Engineer: A helix of the target, a bacterial DUF2695 domain-containing protein, presents a phenylalanine on an acidic surface, and our nanobody sits against it. Numbering runs sequentially along each chain, with no antibody scheme.

The target: MPLSRELFFDLFDFLDVELEYQACQDDFLLTRTFLEEHNVDVETVRDFLEANGAYCDCEVLFNVAERFEE

The starting nanobody: DVQLVESGGGSVQAGGSLRLSCAASGKLSDIFAVGWFRQAPGKEREGVAAGIVSENRFYYADSVKGRFTVSLDNAENTVYLQMNSLKPEDTALYYCAASTGTSRLLGVVSVYAYWGQGTQVTVSS

Predicted structure:
């Protein structure tokens, strides 16, 4: 995994809040914003996100967050 | 209290189509999010498609993108799942789910408080 489980959950919480106020632009804008705040380049995470079916911020919540259910 | 009743399941050969229906007991406008989930024997329940009702926009599991489409009928308070180009791997018990909360983690089962009984879809090769 390119991030810790804890950081992935923080990302999901961030997206859950931000998408209430900013519409998804069919890209990783919000995910990039979060990762940059944590000194992570989105390109180090992109392959993992796309392999799990996410190509935009909303799909991170629908397809990637599901992989972390427990 | 929202009651959901699925229908439209059945058996079909690979390459075929089915349309599932989910009738809600109340108005769809009182529901925040709807989703379709499925569970094959011996596997975990997984998200198929979901969306925010007021936005009328839906997201899909990668395995069904381009083949499955969700639509809403506000007049009939019904959610549909159109399934095209069906594969044996789509064989599962399909559930309709609804949330009246505010969470946008729509692939997460615990977000949904209301569930139908499920309708069986069987795709033979």

Analyst: That is the target's Phe62, which meets the binder's CDR2 while CDR3 reaches the target's Asp16 and Glu69. Every structure and binding effect here is computed, not measured.

Engineer: With the starting design as the current lead, what does G107A in CDR3 do?

Analyst: It is predicted to diminish binding sharply. The binder's Gly107 only grazes the target's Leu61, Phe62, Glu66 and Glu69, yet adding a methyl leaves no reliable binding arrangement. The loop may need glycine's small size or backbone freedom.

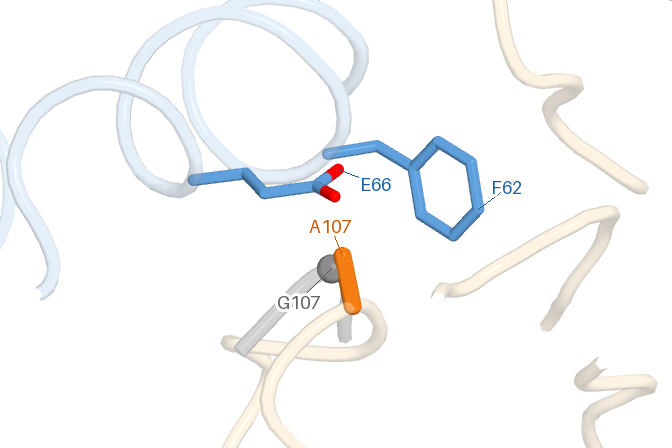
G107A near the target's Phe62 and Glu66, with the old side chain gray, the new one orange and target residues blue. In every panel, a dashed line is a polar contact in that particular model; some don't hold up in repeat predictions, and the text doesn't count them.

Engineer: And R104A, in the same loop?

Analyst: Predicted binding is greatly reduced. The binder's Arg104 hydrogen-bonds through its backbone to the target's Asp16 and rests against Leu19. With alanine, the complex is uncertain. The backbone is still available, so the lost reach or charge probably matters.

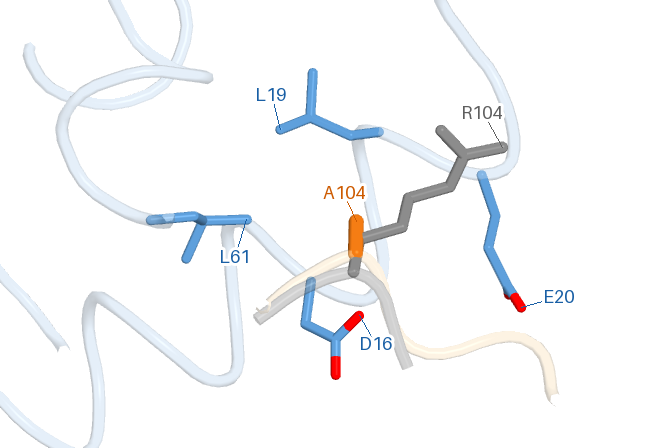
R104A with the target's Asp16, Leu19, Glu20 and Leu61.

Engineer: What about R104F?

Analyst: That design is expected to be a much weaker binder, with no dependable placement on the target. Hydrophobic bulk apparently cannot replace arginine beside the target's Leu19.

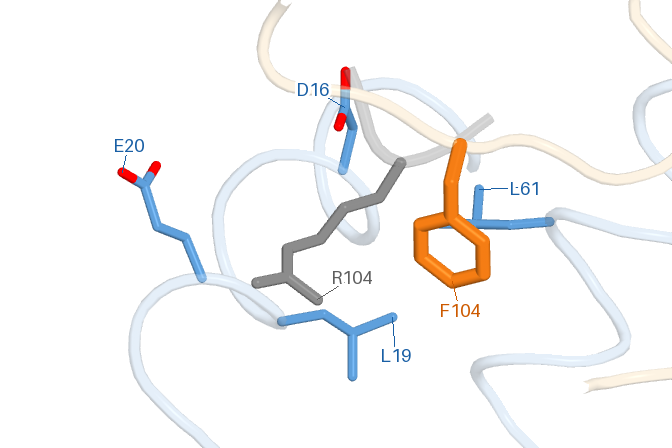
R104F laid onto the earlier design's pose, with the target's Asp16, Leu19 and Glu20.

Engineer: How does R104K compare?

Analyst: It is computed to be unfavorable, though less severely. Lysine keeps the contacts with the target's Asp16 and Leu19 and adds a hydrogen bond to Leu19's backbone. A long, positive side chain seems to suit this acidic patch, but the contacts don't explain arginine's advantage. Arg104 stays.

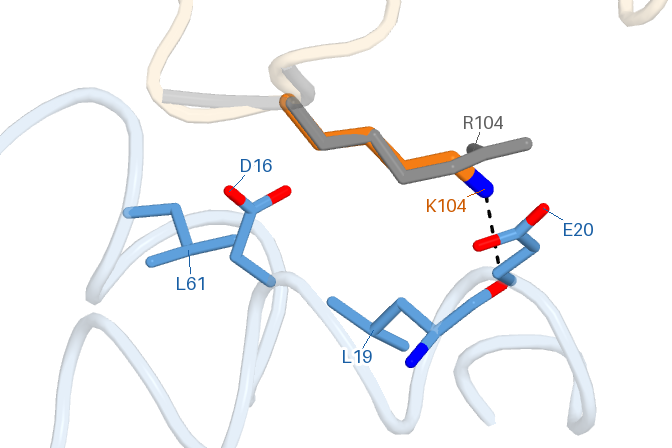
R104K beside the target's Asp16, Leu19 and Glu20.

Engineer: What happens with L105D?

Analyst: Predicted binding is reduced drastically. The binder's Leu105 lies against the target's Asp16 and Leu61, whereas the aspartate design finds no convincing fit. It probably loses nonpolar contact and brings like charges together.

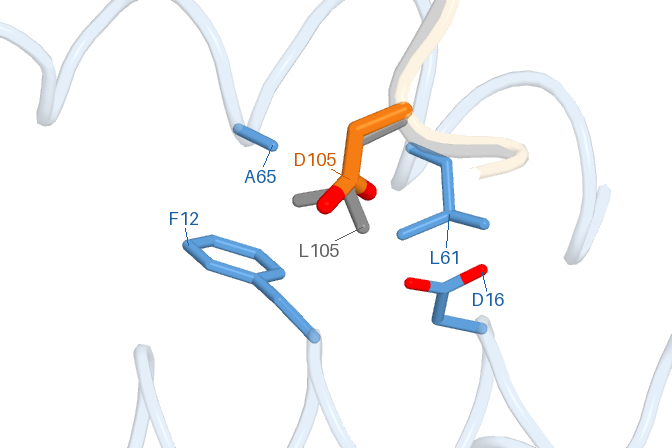
L105D with the target's Phe12, Asp16, Leu61 and Ala65.

Engineer: What does G107I give?

Analyst: A design expected to be a far weaker binder. Glycine's light contact around the target's Leu61 and Phe62 gives way to an unresolved interface. If alanine is too large, branched isoleucine would be too.

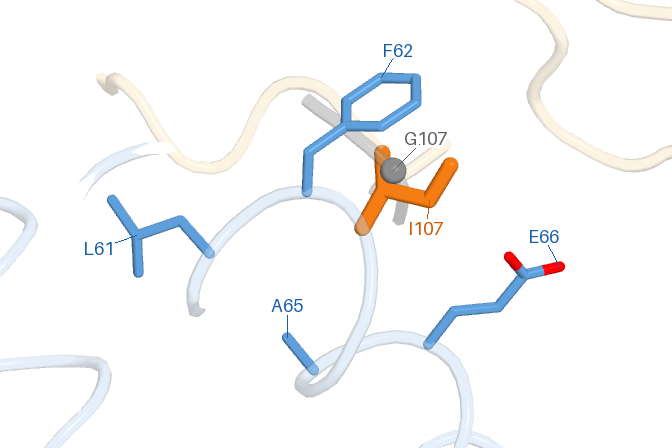
G107I among the target's Leu61, Phe62, Ala65 and Glu66.

Engineer: Over in CDR2, how does A50F fare?

Analyst: It is computed to be highly unfavorable. The binder's Ala50 sits against the target's Phe62, and with phenylalanine no credible complex emerges. Aromatic rings can stack, but here the target's ring probably fills the space already.

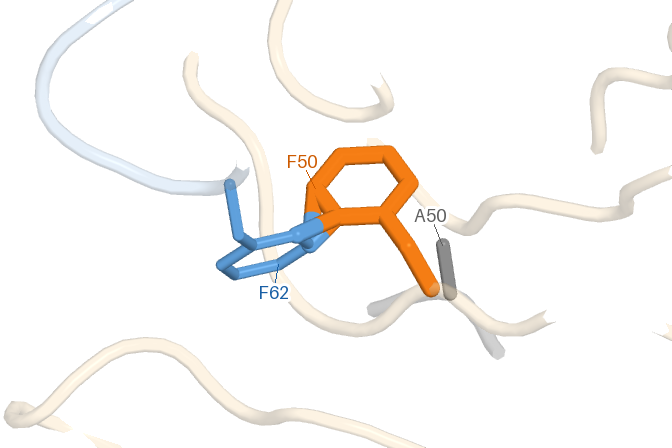
A50F next to the target's Phe62.

Engineer: And S110I, back in CDR3?

Analyst: This change is predicted to diminish binding greatly. The binder's Ser110 just brushes the target's Glu69, and the isoleucine design cannot be placed reliably. So faint a contact doesn't explain the loss; the loop's shape may depend on a small or polar residue.

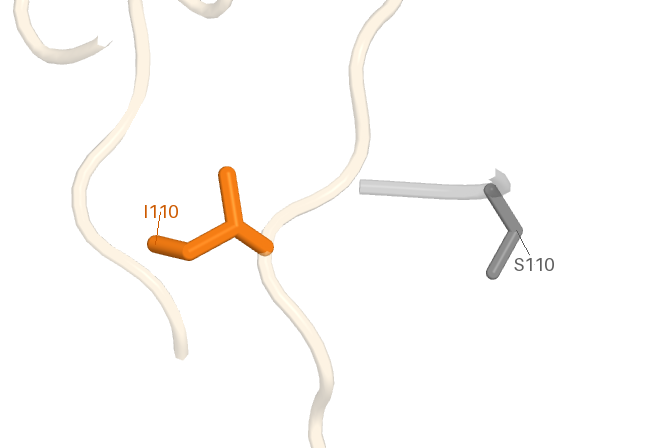
S110I laid onto the earlier design's pose, with no target residue close enough to draw.

Engineer: What is the effect of G107Y?

Analyst: Predicted binding is heavily reduced, and the docking is uncertain. The ring likely has no room where glycine skims the target's helix around Phe62.

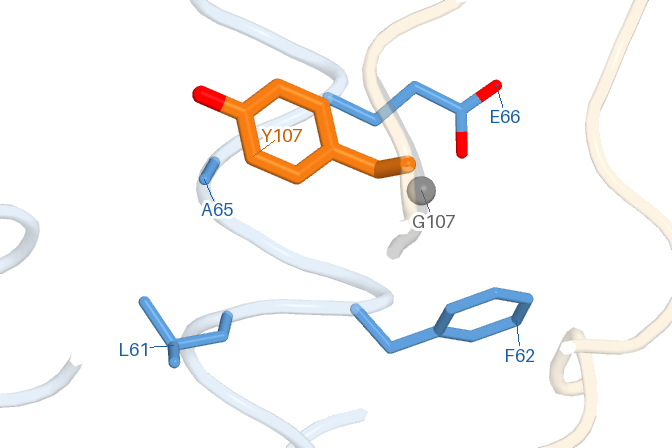
G107Y with the target's Leu61, Phe62, Ala65 and Glu66.

Engineer: How about L106S?

Analyst: Predicted binding is essentially unchanged. Leucine and serine both make only glancing contact with the target's Leu61 and Phe62, so hydrophobic bulk seems dispensable here. The binder's Leu105 gains contact with the target's Ala65, but the current lead stays.

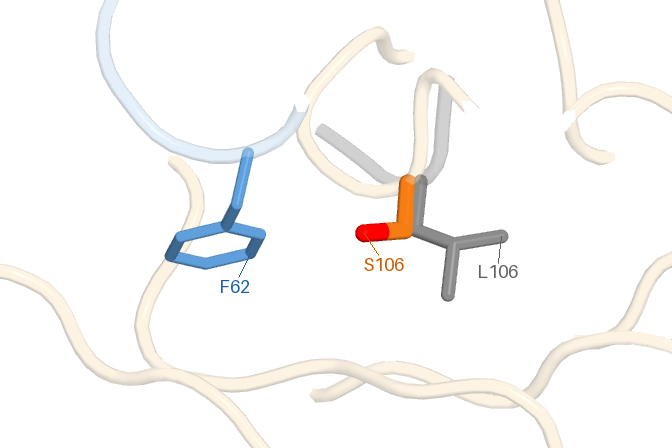
L106S near the target's Phe62.

Engineer: And G107K?

Analyst: It is computed to be strongly unfavorable, with no trustworthy arrangement. Glycine lies near the target's Glu66 and Glu69, which might attract lysine, but every side chain tried here fares badly. That points to space or backbone shape as the constraint.

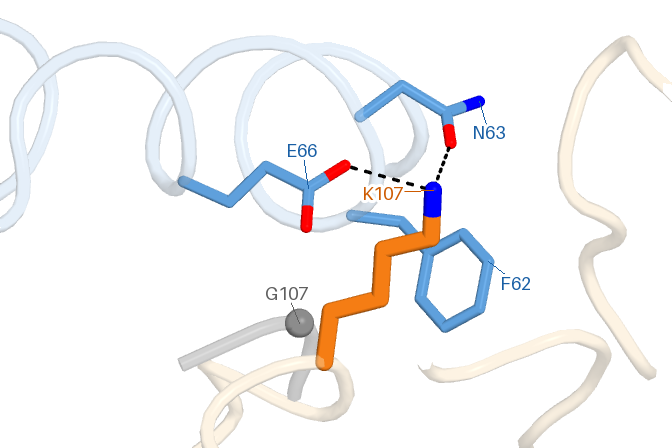
G107K with the target's Phe62, Asn63 and Glu66.

Engineer: What does V108Y do?

Analyst: It is predicted to boost binding. The binder's Val108 touches only the target's Glu69, while tyrosine spreads across Ala65, Glu66 and Glu69, plausibly covering the helix end better. The binder's Ser110 gains backbone and side-chain hydrogen bonds to that Glu69, and its Arg57 gains one to the backbone of the target's Cys24. This becomes the current lead.

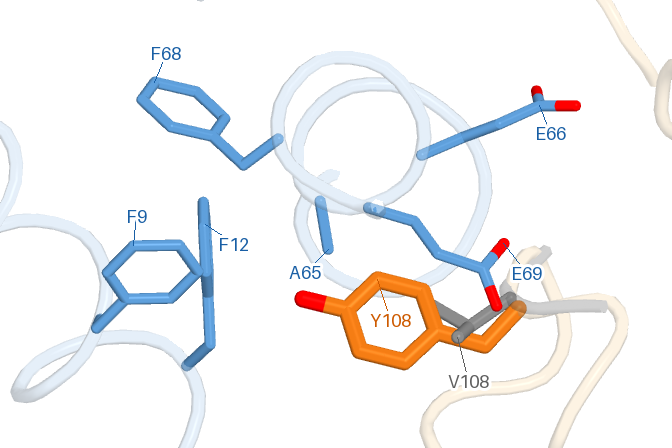
V108Y with the target's Phe9, Phe12, Ala65, Glu66, Phe68 and Glu69.

Engineer: On that lead, what about Y59H in CDR2?

Analyst: Predicted binding is improved. The binder's Tyr59 lies against the target's Cys56, Cys58 and Phe62; histidine keeps Cys58 and Phe62 but leaves Cys56. The smaller ring may fit more comfortably, although the contacts alone don't account for the gain. The current lead now carries V108Y+Y59H.

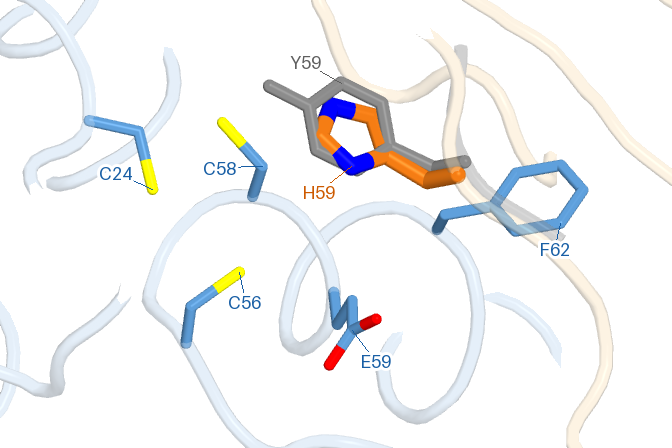
Y59H with the target's Cys56, Cys58, Glu59 and Phe62.

Engineer: How does V109P in CDR3 turn out?

Analyst: The design is expected to be a weaker binder. The binder's Val109 hydrogen-bonds through its backbone to the target's Glu69, which proline hardly reaches, and the backbone bond from neighboring Ser110 goes too. Proline has no amide hydrogen to donate, a likely cause.

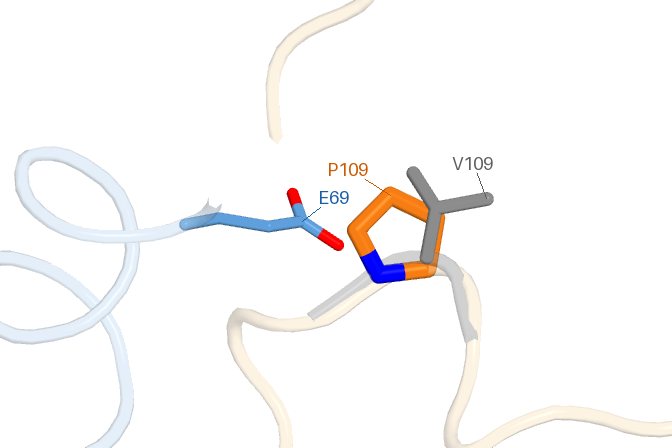
V109P beside the target's Glu69.

Engineer: And Y108N?

Analyst: Predicted binding is reduced by a wide margin. In the current lead, Tyr108 covers the target's Ala65, Glu66 and Glu69 and hydrogen-bonds to Ala65's backbone. Asparagine touches and hydrogen-bonds to Glu69 alone. The binder's Leu106 gains contact with the target's Phe62, but backbone bonds vanish from the binder's Gly47 to Glu66, and from its Val109 and Ser110 to Glu69. The ring seems to support that network, so it stays.

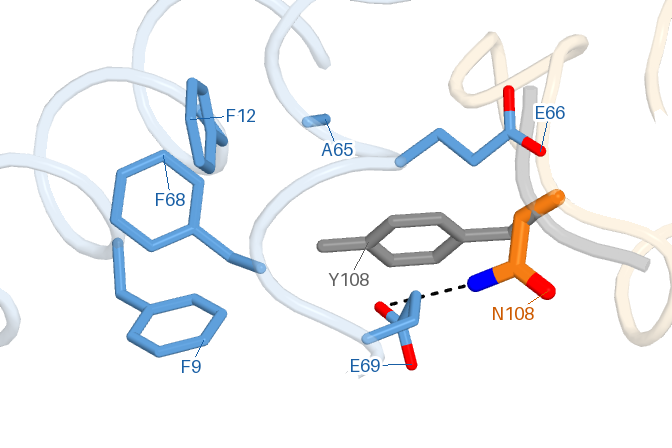
Y108N with the target's Ala65, Glu66, Phe68 and Glu69.

Engineer: What comes of L105R?

Analyst: It is computed to be unfavorable. Arginine gives up leucine's contact with the target's Leu61, lies against Phe12 and Asp13, and forms salt bridges with Asp13 and Asp16. The binder's Ser103 also gains a hydrogen bond to Asp16, and its Leu106 meets the target's Phe62. Those additions apparently don't repay the lost nonpolar fit.

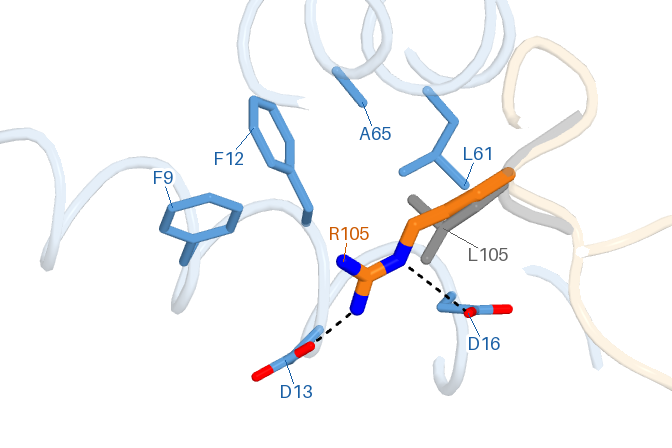
L105R with the target's Phe12, Asp13, Asp16 and Leu61.

Engineer: And L105V?

Analyst: That change is predicted to boost binding substantially. Valine meets the target's Asp16 and Leu61 just as leucine does, so the contacts don't explain the size of the gain. A shorter nonpolar side chain may let the loop settle more snugly. Val105 joins the current lead.

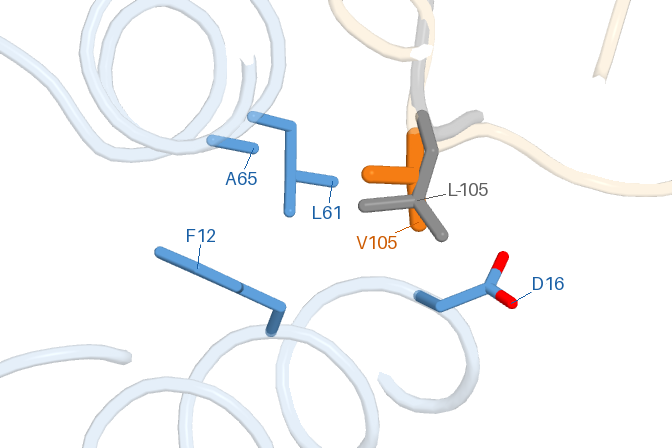
L105V with the target's Phe12, Asp16, Leu61 and Ala65.

Engineer: What does L106E do to that design?

Analyst: It makes for what is expected to be a much weaker binder. Leucine's marginal contact with the target's Leu61 and Phe62 gives way to a complex with no clear orientation. Since serine is tolerated in the starting design, the trouble is probably negative charge near an acidic target.

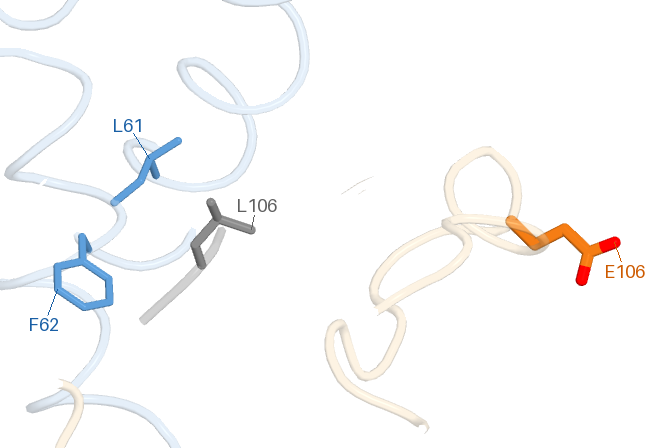
L106E laid onto the earlier design's pose, with the target's Leu61 and Phe62.

Engineer: And V109I?

Analyst: Predicted binding is about the same. Isoleucine keeps valine's backbone hydrogen bond to the target's Glu69, suggesting that this position works mainly through its main chain. The current lead keeps valine.

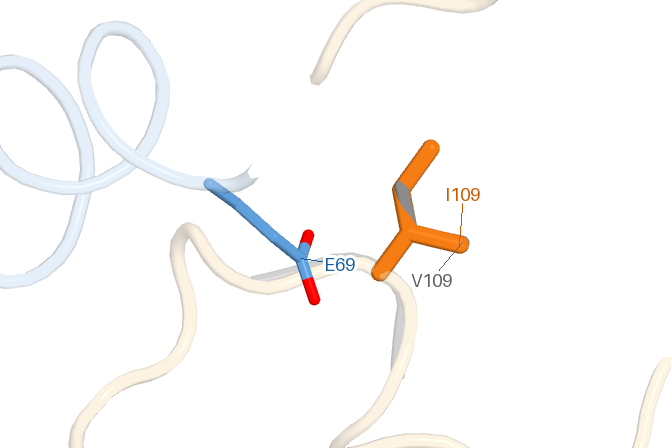
V109I beside the target's Glu69.

Engineer: Which design is best overall?

Analyst: The one with Y59H+L105V+V108Y. It is expected to be a far stronger binder than the start, and its interface is modelled with confidence.

Its sequence: DVQLVESGGGSVQAGGSLRLSCAASGKLSDIFAVGWFRQAPGKEREGVAAGIVSENRFHYADSVKGRFTVSLDNAENTVYLQMNSLKPEDTALYYCAASTGTSRVLGYVSVYAYWGQGTQVTVSS

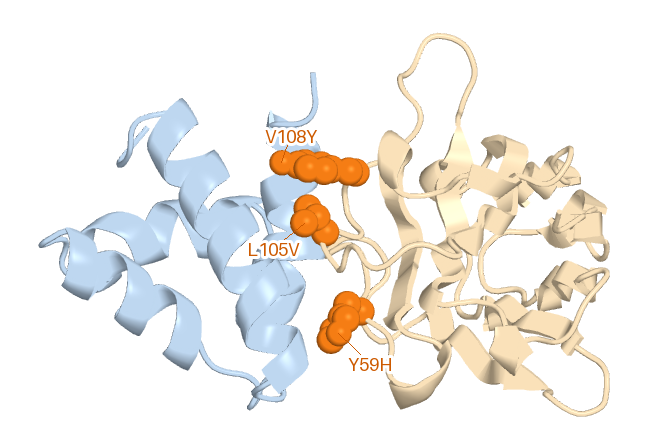
The whole final complex, with the target pale blue, the binder pale orange and side chains that differ from the start as orange spheres.

Engineer: So what does this target want from a binder?

Analyst: Around the target's Phe62, the predictions favor a small alanine at binder position 50 and a compact histidine ring at 59. In CDR3 they favor arginine at 104 by the target's Asp16, Leu19 and Glu20, short nonpolar valine at 105 against its Leu61, and glycine at 107, whose backbone bonds to Leu61's in the final design. Tyrosine at 108 covers the target's Ala65 and Glu69, while the backbones at 109 and 110 and the Ser110 hydroxyl hold that glutamate.

The binder's Arg57 and Lys65 form salt bridges with the target's Asp26 and Glu59, and its Gly47 and Tyr60 backbones bond to the target's Glu66 and Asn63, though no change tests these positions. In the binder, the predictions argue against bulk at 50 or 110, replacing Arg104 or Gly107, either charge at 105, an acid at 106, a small polar residue at 108 and proline at 109.